Biochemist: The target is the YlqD protein from Brevibacillus: MLTIYRSVQVKIIMTEAARAVLVDQYQRQIQQQKDEWQRWQFQAKKILADAKKKSAERYSLAQEKIAREERQRQEKLENLQYQLLQAEKLPIGSELDYQTVQSPVNIQVGDVWDEIMAGTEILIKDGRVHEIRQRT

The starting design is a 77-residue minibinder: SFPIDPDFPLLSELMALLLEIGIDLEKARQFIQLLQSSPGYSSKKLKNIIRELENASEEEKEEIRKEVEEFVEENSQ

Modelled complex:
Amino acid sequence: MLTIYRSVQVKIIMTEAARAVLVDQYQRQIQQQKDEWQRWQFQAKKILADAKKKSAERYSLAQEKIAREERQRQEKLENLQYQLLQAEKLPIGSELDYQTVQSPVNIQVGDVWDEIMAGTEILIKDGRVHEIRQRT
Amino acid sequence: SFPIDPDFPLLSELMALLLEIGIDLEKARQFIQLLQSSPGYSSKKLKNIIRELENASEEEKEEIRKEVEEFVEENSQ
Repeated sequence: MLTIYRSVQVKIIMTEAARAVLVDQYQRQIQQQKDEWQRWQFQAKKILADAKKKSAERYSLAQEKIAREERQRQEKLENLQYQLLQAEKLPIGSELDYQTVQSPVNIQVGDVWDEIMAGTEILIKDGRVHEIRQRT
Repeated sequence: SFPIDPDFPLLSELMALLLEIGIDLEKARQFIQLLQSSPGYSSKKLKNIIRELENASEEEKEEIRKEVEEFVEENSQ
């Protein structure tokens, strides 16, 4: 007999309470990103001005670095806005991936490997285990 | 994609309990925001509040509802 660990998917069931918390969290992250972007814009202007005083090559390199940073920040903001829209749209009862946990299982010679590794899911509803789902 | 907050199950449980005792959605949302912004916020604090609500009698739930609503009113101005 040998003990191994298998992955168990933990999912959250969308409820009105869960939606309210999730929407609030995405809204706060979006505002945080907007505030960080505004602060960064002041810094970027200073970086460009300083680089321009030094050389055309340094100005061009600074412009490229700032453009990359702007793209990354815009992509992050767009991704958060998309996730907020999905949180607002998903029907009550929708299942959301939350995390994966490890569960021990004992194996022995002759066990059917696919049955041991069959998916197990844990559904959490408002902080409580609502269902433990097993593949058959 | 952004990961769900590790405290999400506790926060959603607290939200559900607040709604169950009759606090409207907006005040419950404001209470949780104020709680998360407070000094000493932790998952232990969340668990303690949840346990208090779970163990409360119907009379205690009414007092807790009033206290939450007063707290939100005092701190939302």

Where do they meet?

Structural biologist: The binder's opening loop and first helix cover a largely nonpolar target surface formed by I12, A17, A18, V21, L22 and Y98. The target's D126 and R128 lie on one flank, while its D24 and R28 face the binder's second helix. Every structure and every effect on binding here comes from computation, not measurement.

Biochemist: What happens with E13D and Q33F together? The binder's E13 touches target D126 and forms a salt bridge with R128, and its Q33 hydrogen-bonds to target D24.

Structural biologist: The pair is predicted to be deleterious. D13 lies against target D126 and G127 without the salt bridge, and F33 trades the hydrogen bond for contact with target R28. Either lost polar interaction could be responsible.

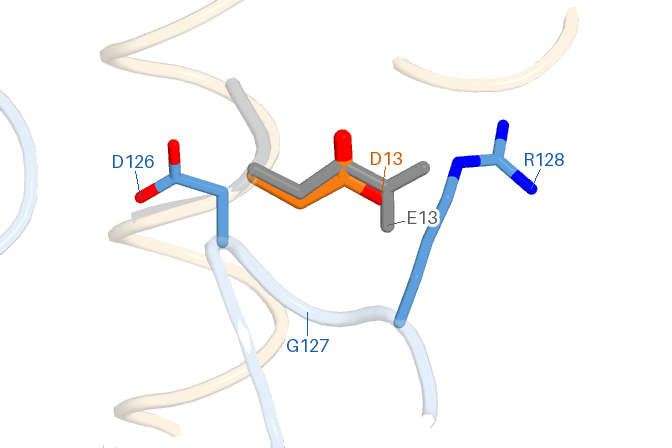
E13D near target D126, G127 and R128, with the old side chain gray, the new one orange and target residues blue. Only one of the repeated predictions is pictured each time, with dashes for its possible hydrogen bonds; the description keeps to bonds found in a majority of the models.

Biochemist: How about S37D? That second-helix serine has no consistent contact with the target.

Structural biologist: It is predicted to be neutral. D37 forms a salt bridge with target R28, but the binder's Q36 loses its hydrogen bond to the same arginine, so one interaction may simply replace another.

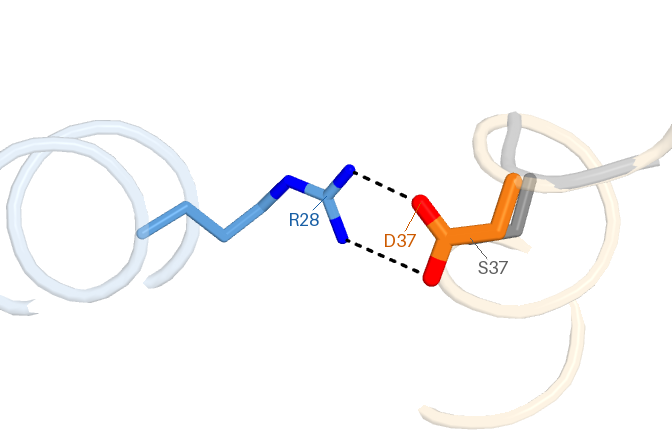
S37D beside target R28.

Biochemist: And A16D, where the first-helix alanine rests against target D126?

Structural biologist: The edit is computed to be harmless, though it brings two negative charges close together. A new hydrogen bond from the binder's S12 to target D126 may offset the repulsion. The starting sequence remains the working design.

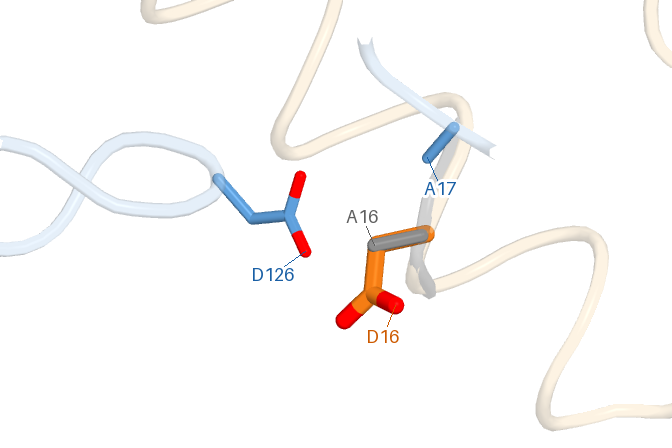
A16D with target A17 and D126.

Biochemist: Suppose that alanine gets A16I instead, along with D5S. The binder's D5, in the opening loop, only grazes target Q25 and Y98.

Structural biologist: Together they are predicted to diminish binding. S5 hydrogen-bonds to target Q25, and I16 touches target A17 and D126. However, the binder's S12, E13 and L19 lose their contacts with target A18, D126 and A17, respectively. This variant alone cannot separate the edits.

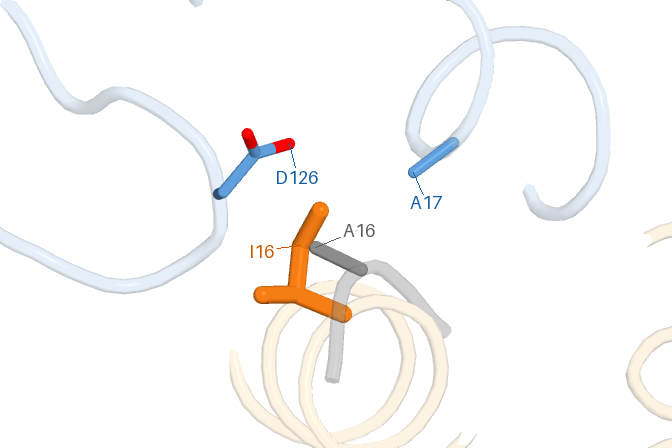
A16I, from the variant that also carries D5S, with target A17 and D126.

Biochemist: Then what does A16I do alone at that contact with target D126?

Structural biologist: It is computed to be unfavorable too. Isoleucine again reaches target A17, and the same neighboring contacts vanish. Since aspartate is tolerated here, the likely trouble is isoleucine's branched bulk keeping the helix from settling against the target.

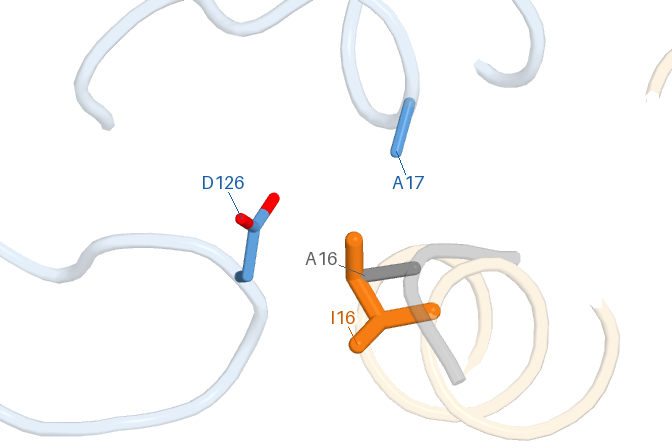
A16I alone, with target A17 and D126.

Biochemist: What about E54L in the third helix? The glutamate has a salt bridge with target R128.

Structural biologist: The prediction is neutral. Leucine only brushes the arginine, so that bridge seems dispensable, at least while the binder's E13 is there to pair with R128.

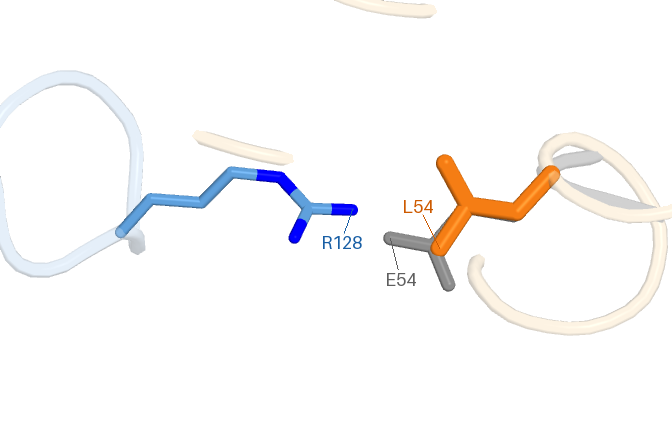
E54L next to target R128.

Biochemist: Take F8Q with L25R. The binder's F8 sits in the first helix among target I12, A18, V21 and L22, and its L25, in the second helix, skims target A20.

Structural biologist: That variant is predicted to be severely deleterious. It has no reliable modelled placement on the target, so I can't describe new contacts. I suspect the loss of the aromatic ring from a nonpolar pocket, although the arginine could contribute.

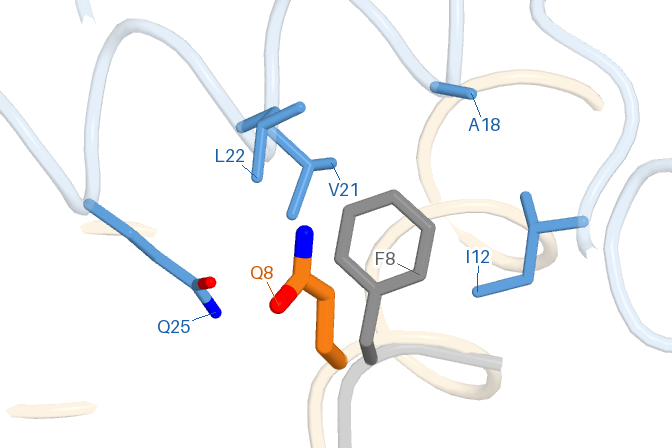
F8Q, with the variant overlaid on the earlier design's pose, amid target I12, A18, V21, L22 and Q25.

Biochemist: And F8D alone, in that same pocket?

Structural biologist: It is computed to be highly unfavorable, again without a trustworthy binding mode. Changing this position is therefore enough to disrupt the modelled complex. Aspartate probably fills too little of the pocket, and burying its charge would be costly.

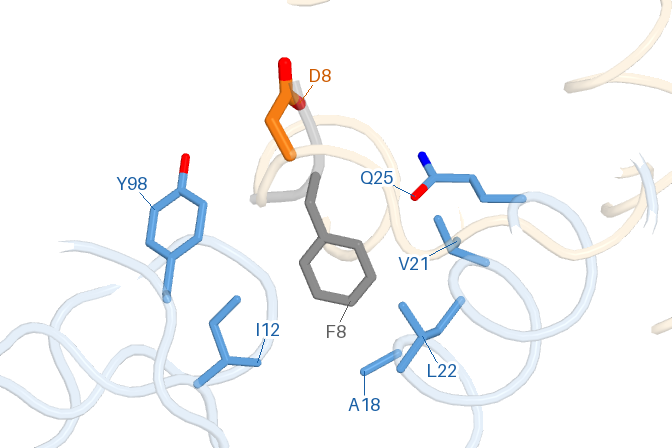
F8D, with the variant overlaid on the earlier design's pose, amid target I12, A18, V21 and L22.

Biochemist: How do F2Y and L11H fare together? The binder's F2, in the loop, touches target N79 and Q83, and its L11, in the first helix, touches target V21.

Structural biologist: They are predicted to diminish binding sharply, and the complex is too uncertain to read contacts from. Both edits add polarity to a hydrophobic side chain, which may spoil the packing, but I can't assign the damage to either. The working design is still unchanged.

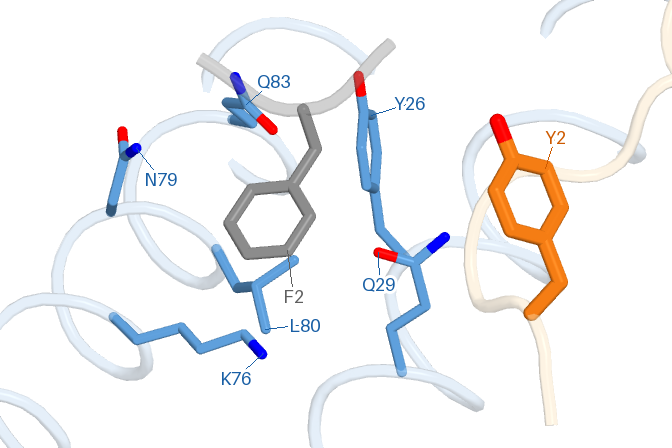
F2Y, with the variant overlaid on the earlier design's pose, near target Y26, N79 and Q83.

Biochemist: What does E13H do? It replaces the glutamate that touches target D126 and pairs with R128.

Structural biologist: It is predicted to be beneficial, and it enters the working design. H13 lies along target D126, G127 and R128, and the binder's F2 gains contacts with target Y26, Q86 and A87. A compact, mostly uncharged ring plausibly suits this loop better than an acid beside D126, even at the cost of a salt bridge.

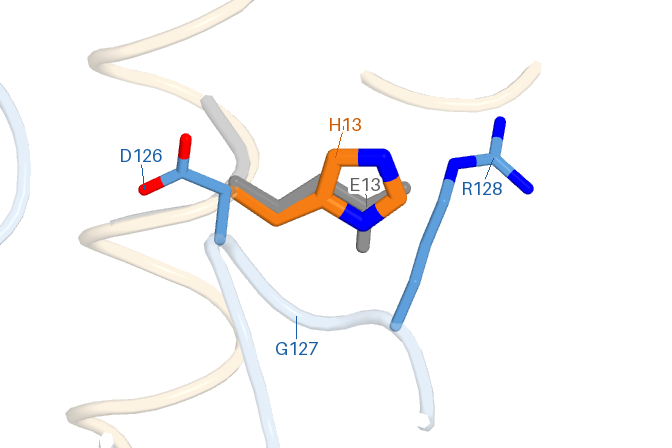
E13H against target D126, G127 and R128.

Biochemist: With that in place, what about L25A? The leucine makes only glancing contact with target E16 and A20.

Structural biologist: It comes out as neutral in the prediction. Alanine has no lasting target contact. The binder's R29 now touches target D24, while its Q33 shifts from D24 to R28. The leucine apparently contributes little to the interface.

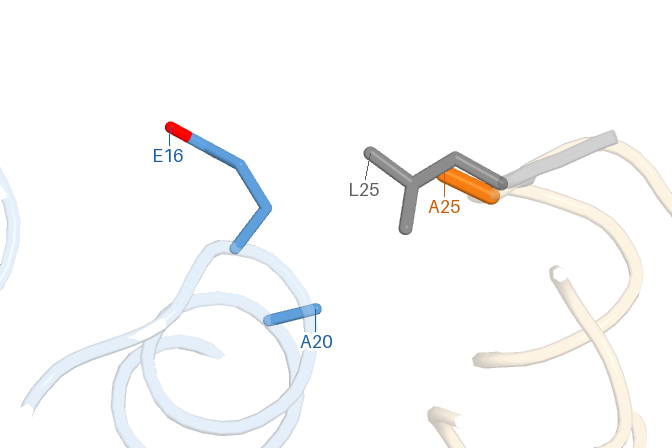
L25A near target E16 and A20.

Biochemist: Consider F8Y with L19R. The binder's F8 fills its nonpolar pocket, and its L19, in the first helix, rests on target E16 and A17.

Structural biologist: The combination is computed to be very unfavorable. Y8 keeps the pocket contacts and adds a hydrogen bond to the backbone of target A18, whereas the binder's R19 finds no stable partner. That casts suspicion on the arginine, without isolating it.

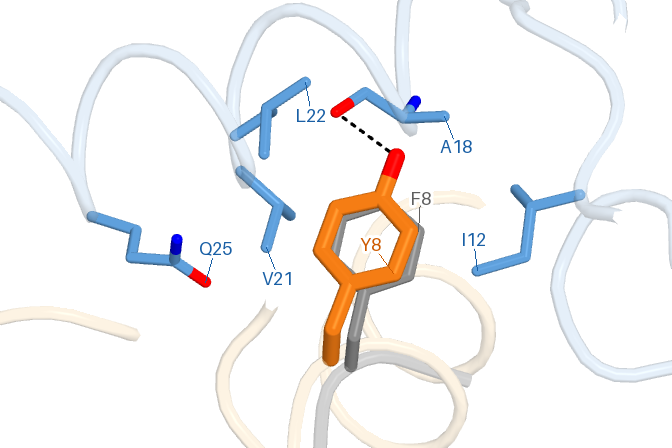
F8Y, from the variant that also carries L19R, amid target I12, A18, V21 and L22.

Biochemist: And L25R by itself, where the leucine grazes target E16 and A20?

Structural biologist: It is predicted to be harmless and is not kept. R25 forms a salt bridge with target E16 and touches A20, but a bridge at the rim, probably exposed to water, may be worth little. This also points toward F8Q as the problem in the earlier pair, though the background now includes H13.

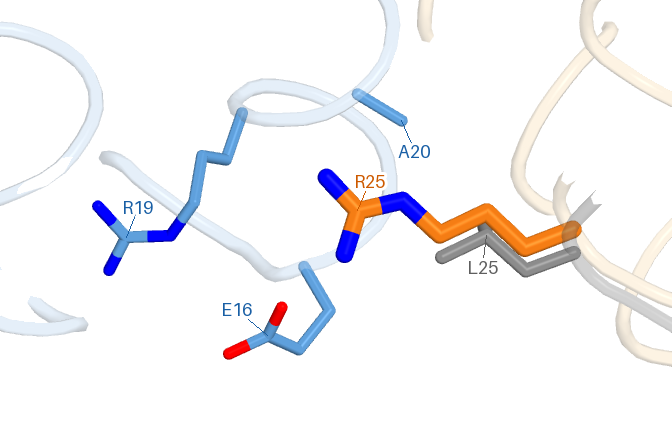
L25R with target E16, R19 and A20.

Biochemist: What about S12V? That first-helix serine touches target A18.

Structural biologist: It is predicted to boost binding, so it joins H13 in the working design. V12 contacts target A17, A18 and V21. A small hydrophobic side chain likely fits this shallow nonpolar patch better than a hydroxyl does.

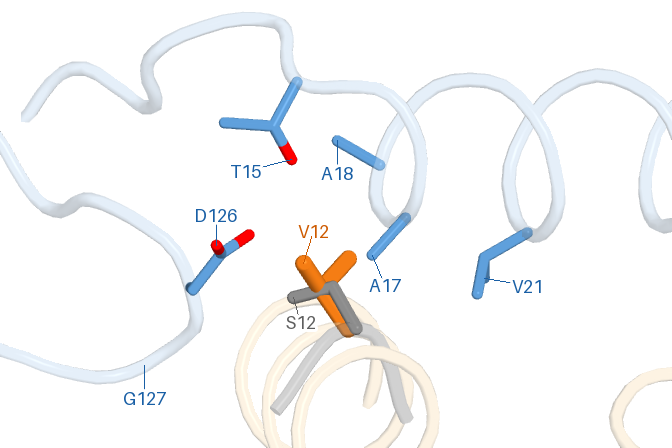
S12V with target A17, A18, V21 and D126.

Biochemist: How does H13Y fare? In the working design, the histidine lies against target D126 and G127.

Structural biologist: It is predicted to be harmful. Y13 keeps those contacts and hydrogen-bonds to target R128, but the binder's E54 loses its bridge to R128 and its Q33 loses the bond to target D24. The longer ring may disturb the fit, though that bridge seemed dispensable earlier, so the explanation is tentative.

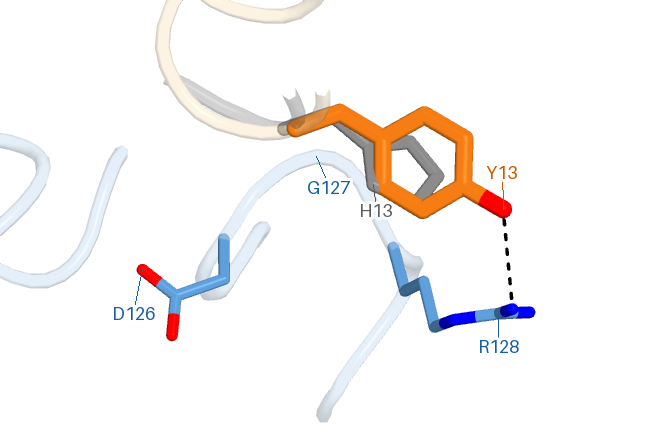
H13Y against target D126, G127 and R128.

Biochemist: What if F8Y comes alone, in the pocket of target I12, A18, V21 and L22?

Structural biologist: Then it is computed to be neutral, and phenylalanine stays. Tyrosine preserves the packing and bonds to the backbone of target A18, so the ring seems to be what counts. L19R becomes the likelier cause of the earlier drop, although that variant lacked the binder's V12.

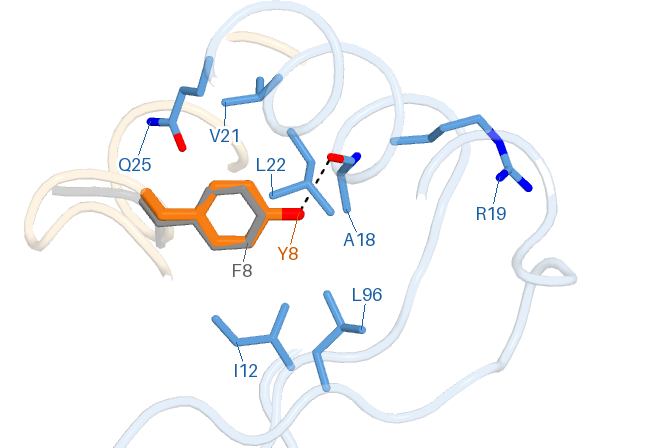
F8Y alone, amid target I12, A18, V21 and L22.

Biochemist: And V12W, where the valine meets target A17, A18 and V21?

Structural biologist: It is predicted to be strongly deleterious. Tryptophan reaches target I12, I13, I124 and K125 and hydrogen-bonds to T15 and D126, but leaves V21. Meanwhile, the binder's P6 and Q36 lose hydrogen bonds to target Y98 and R28. Despite its extra contacts, the ring probably shifts the binder out of its preferred position.

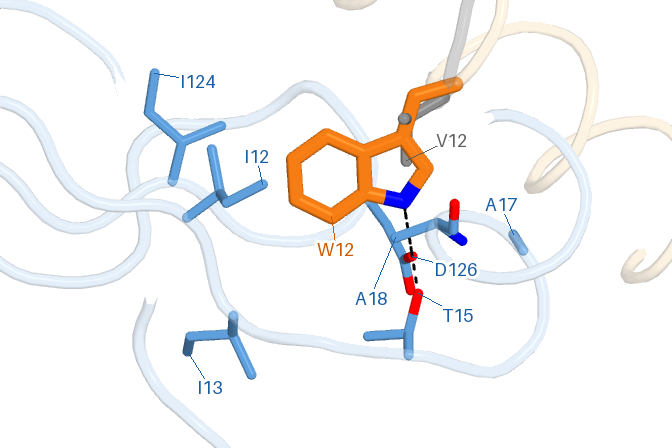
V12W among target I12, I13, T15, A17, A18, I124 and D126.

Biochemist: What does P6E do? That loop proline makes a backbone hydrogen bond with target Y98.

Structural biologist: It is predicted to be neutral and is left out. E6 makes the same bond, as one might expect when the interaction uses the main chain.

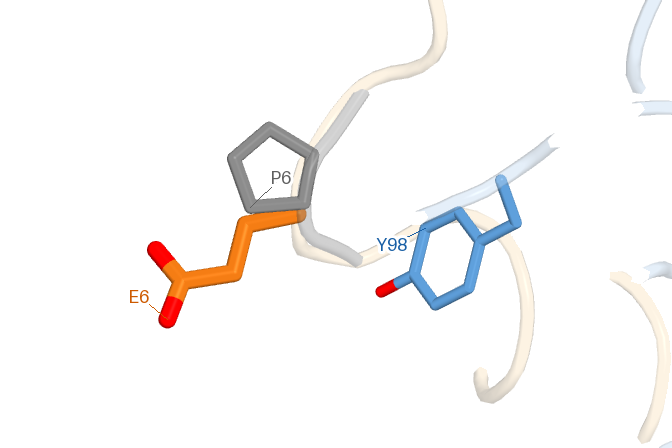
P6E beside target Y98.

Biochemist: How about P3N with P9L? The binder's P3, in the loop, lightly touches target Y26 and Q83, and its P9, in the first helix, contacts target I12 and Y98.

Structural biologist: The pair is predicted to be helpful, and both edits are kept. N3 makes a backbone hydrogen bond with target Y26, and L9 extends the nonpolar contact to target I124, although the bond from the binder's P6 to Y98 disappears. Replacing proline frees a backbone NH, and leucine has more reach. Either could explain the gain.

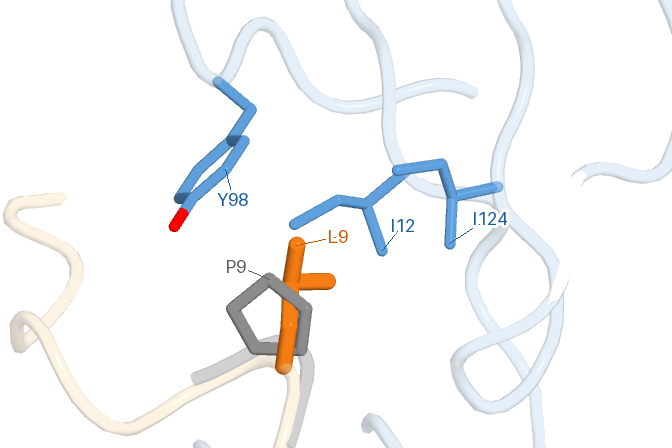
P9L with target I12, Y98 and I124.

Biochemist: Which design is best overall?

Structural biologist: That one, carrying P3N, P9L, S12V and E13H. It is predicted to bind far better than the starting design, with a confidently modelled interface.

Its sequence is: SFNIDPDFLLLVHLMALLLEIGIDLEKARQFIQLLQSSPGYSSKKLKNIIRELENASEEEKEEIRKEVEEFVEENSQ

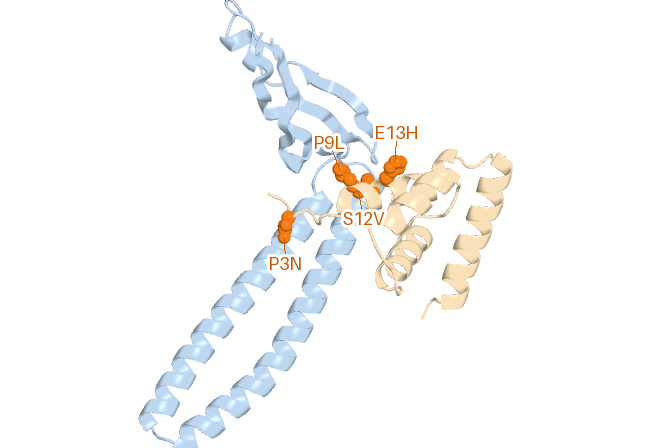
The whole final complex, with the target pale blue, the binder pale orange and side chains that differ from the start as orange spheres.

Biochemist: So what does this target want from a binder?

Structural biologist: The predictions favor a nonpolar helix face with closely matched side-chain sizes. Binder position 8 needs an aromatic ring, phenylalanine or tyrosine, among target I12, A18, V21 and L22. Position 12 favors a small hydrophobic residue such as valine, and position 13 favors histidine against target D126 and G127. The binder's L11, M15 and L19 complete that face over target A17 and V21, and its F2 settles among target L22, Y26, Q86, A87 and L96. N3 and L9 in the binder are favored as a pair.

The predictions argue against an acid at binder position 8, and probably glutamine too, and against excess bulk: tryptophan at 12, tyrosine at 13 or isoleucine at 16. Arginine at 19 is suspect, as is making 2 and 11 more polar together. Positions 6, 25, 37 and 54 tolerate the single edits tried, and added salt bridges at the rim bring no predicted gain.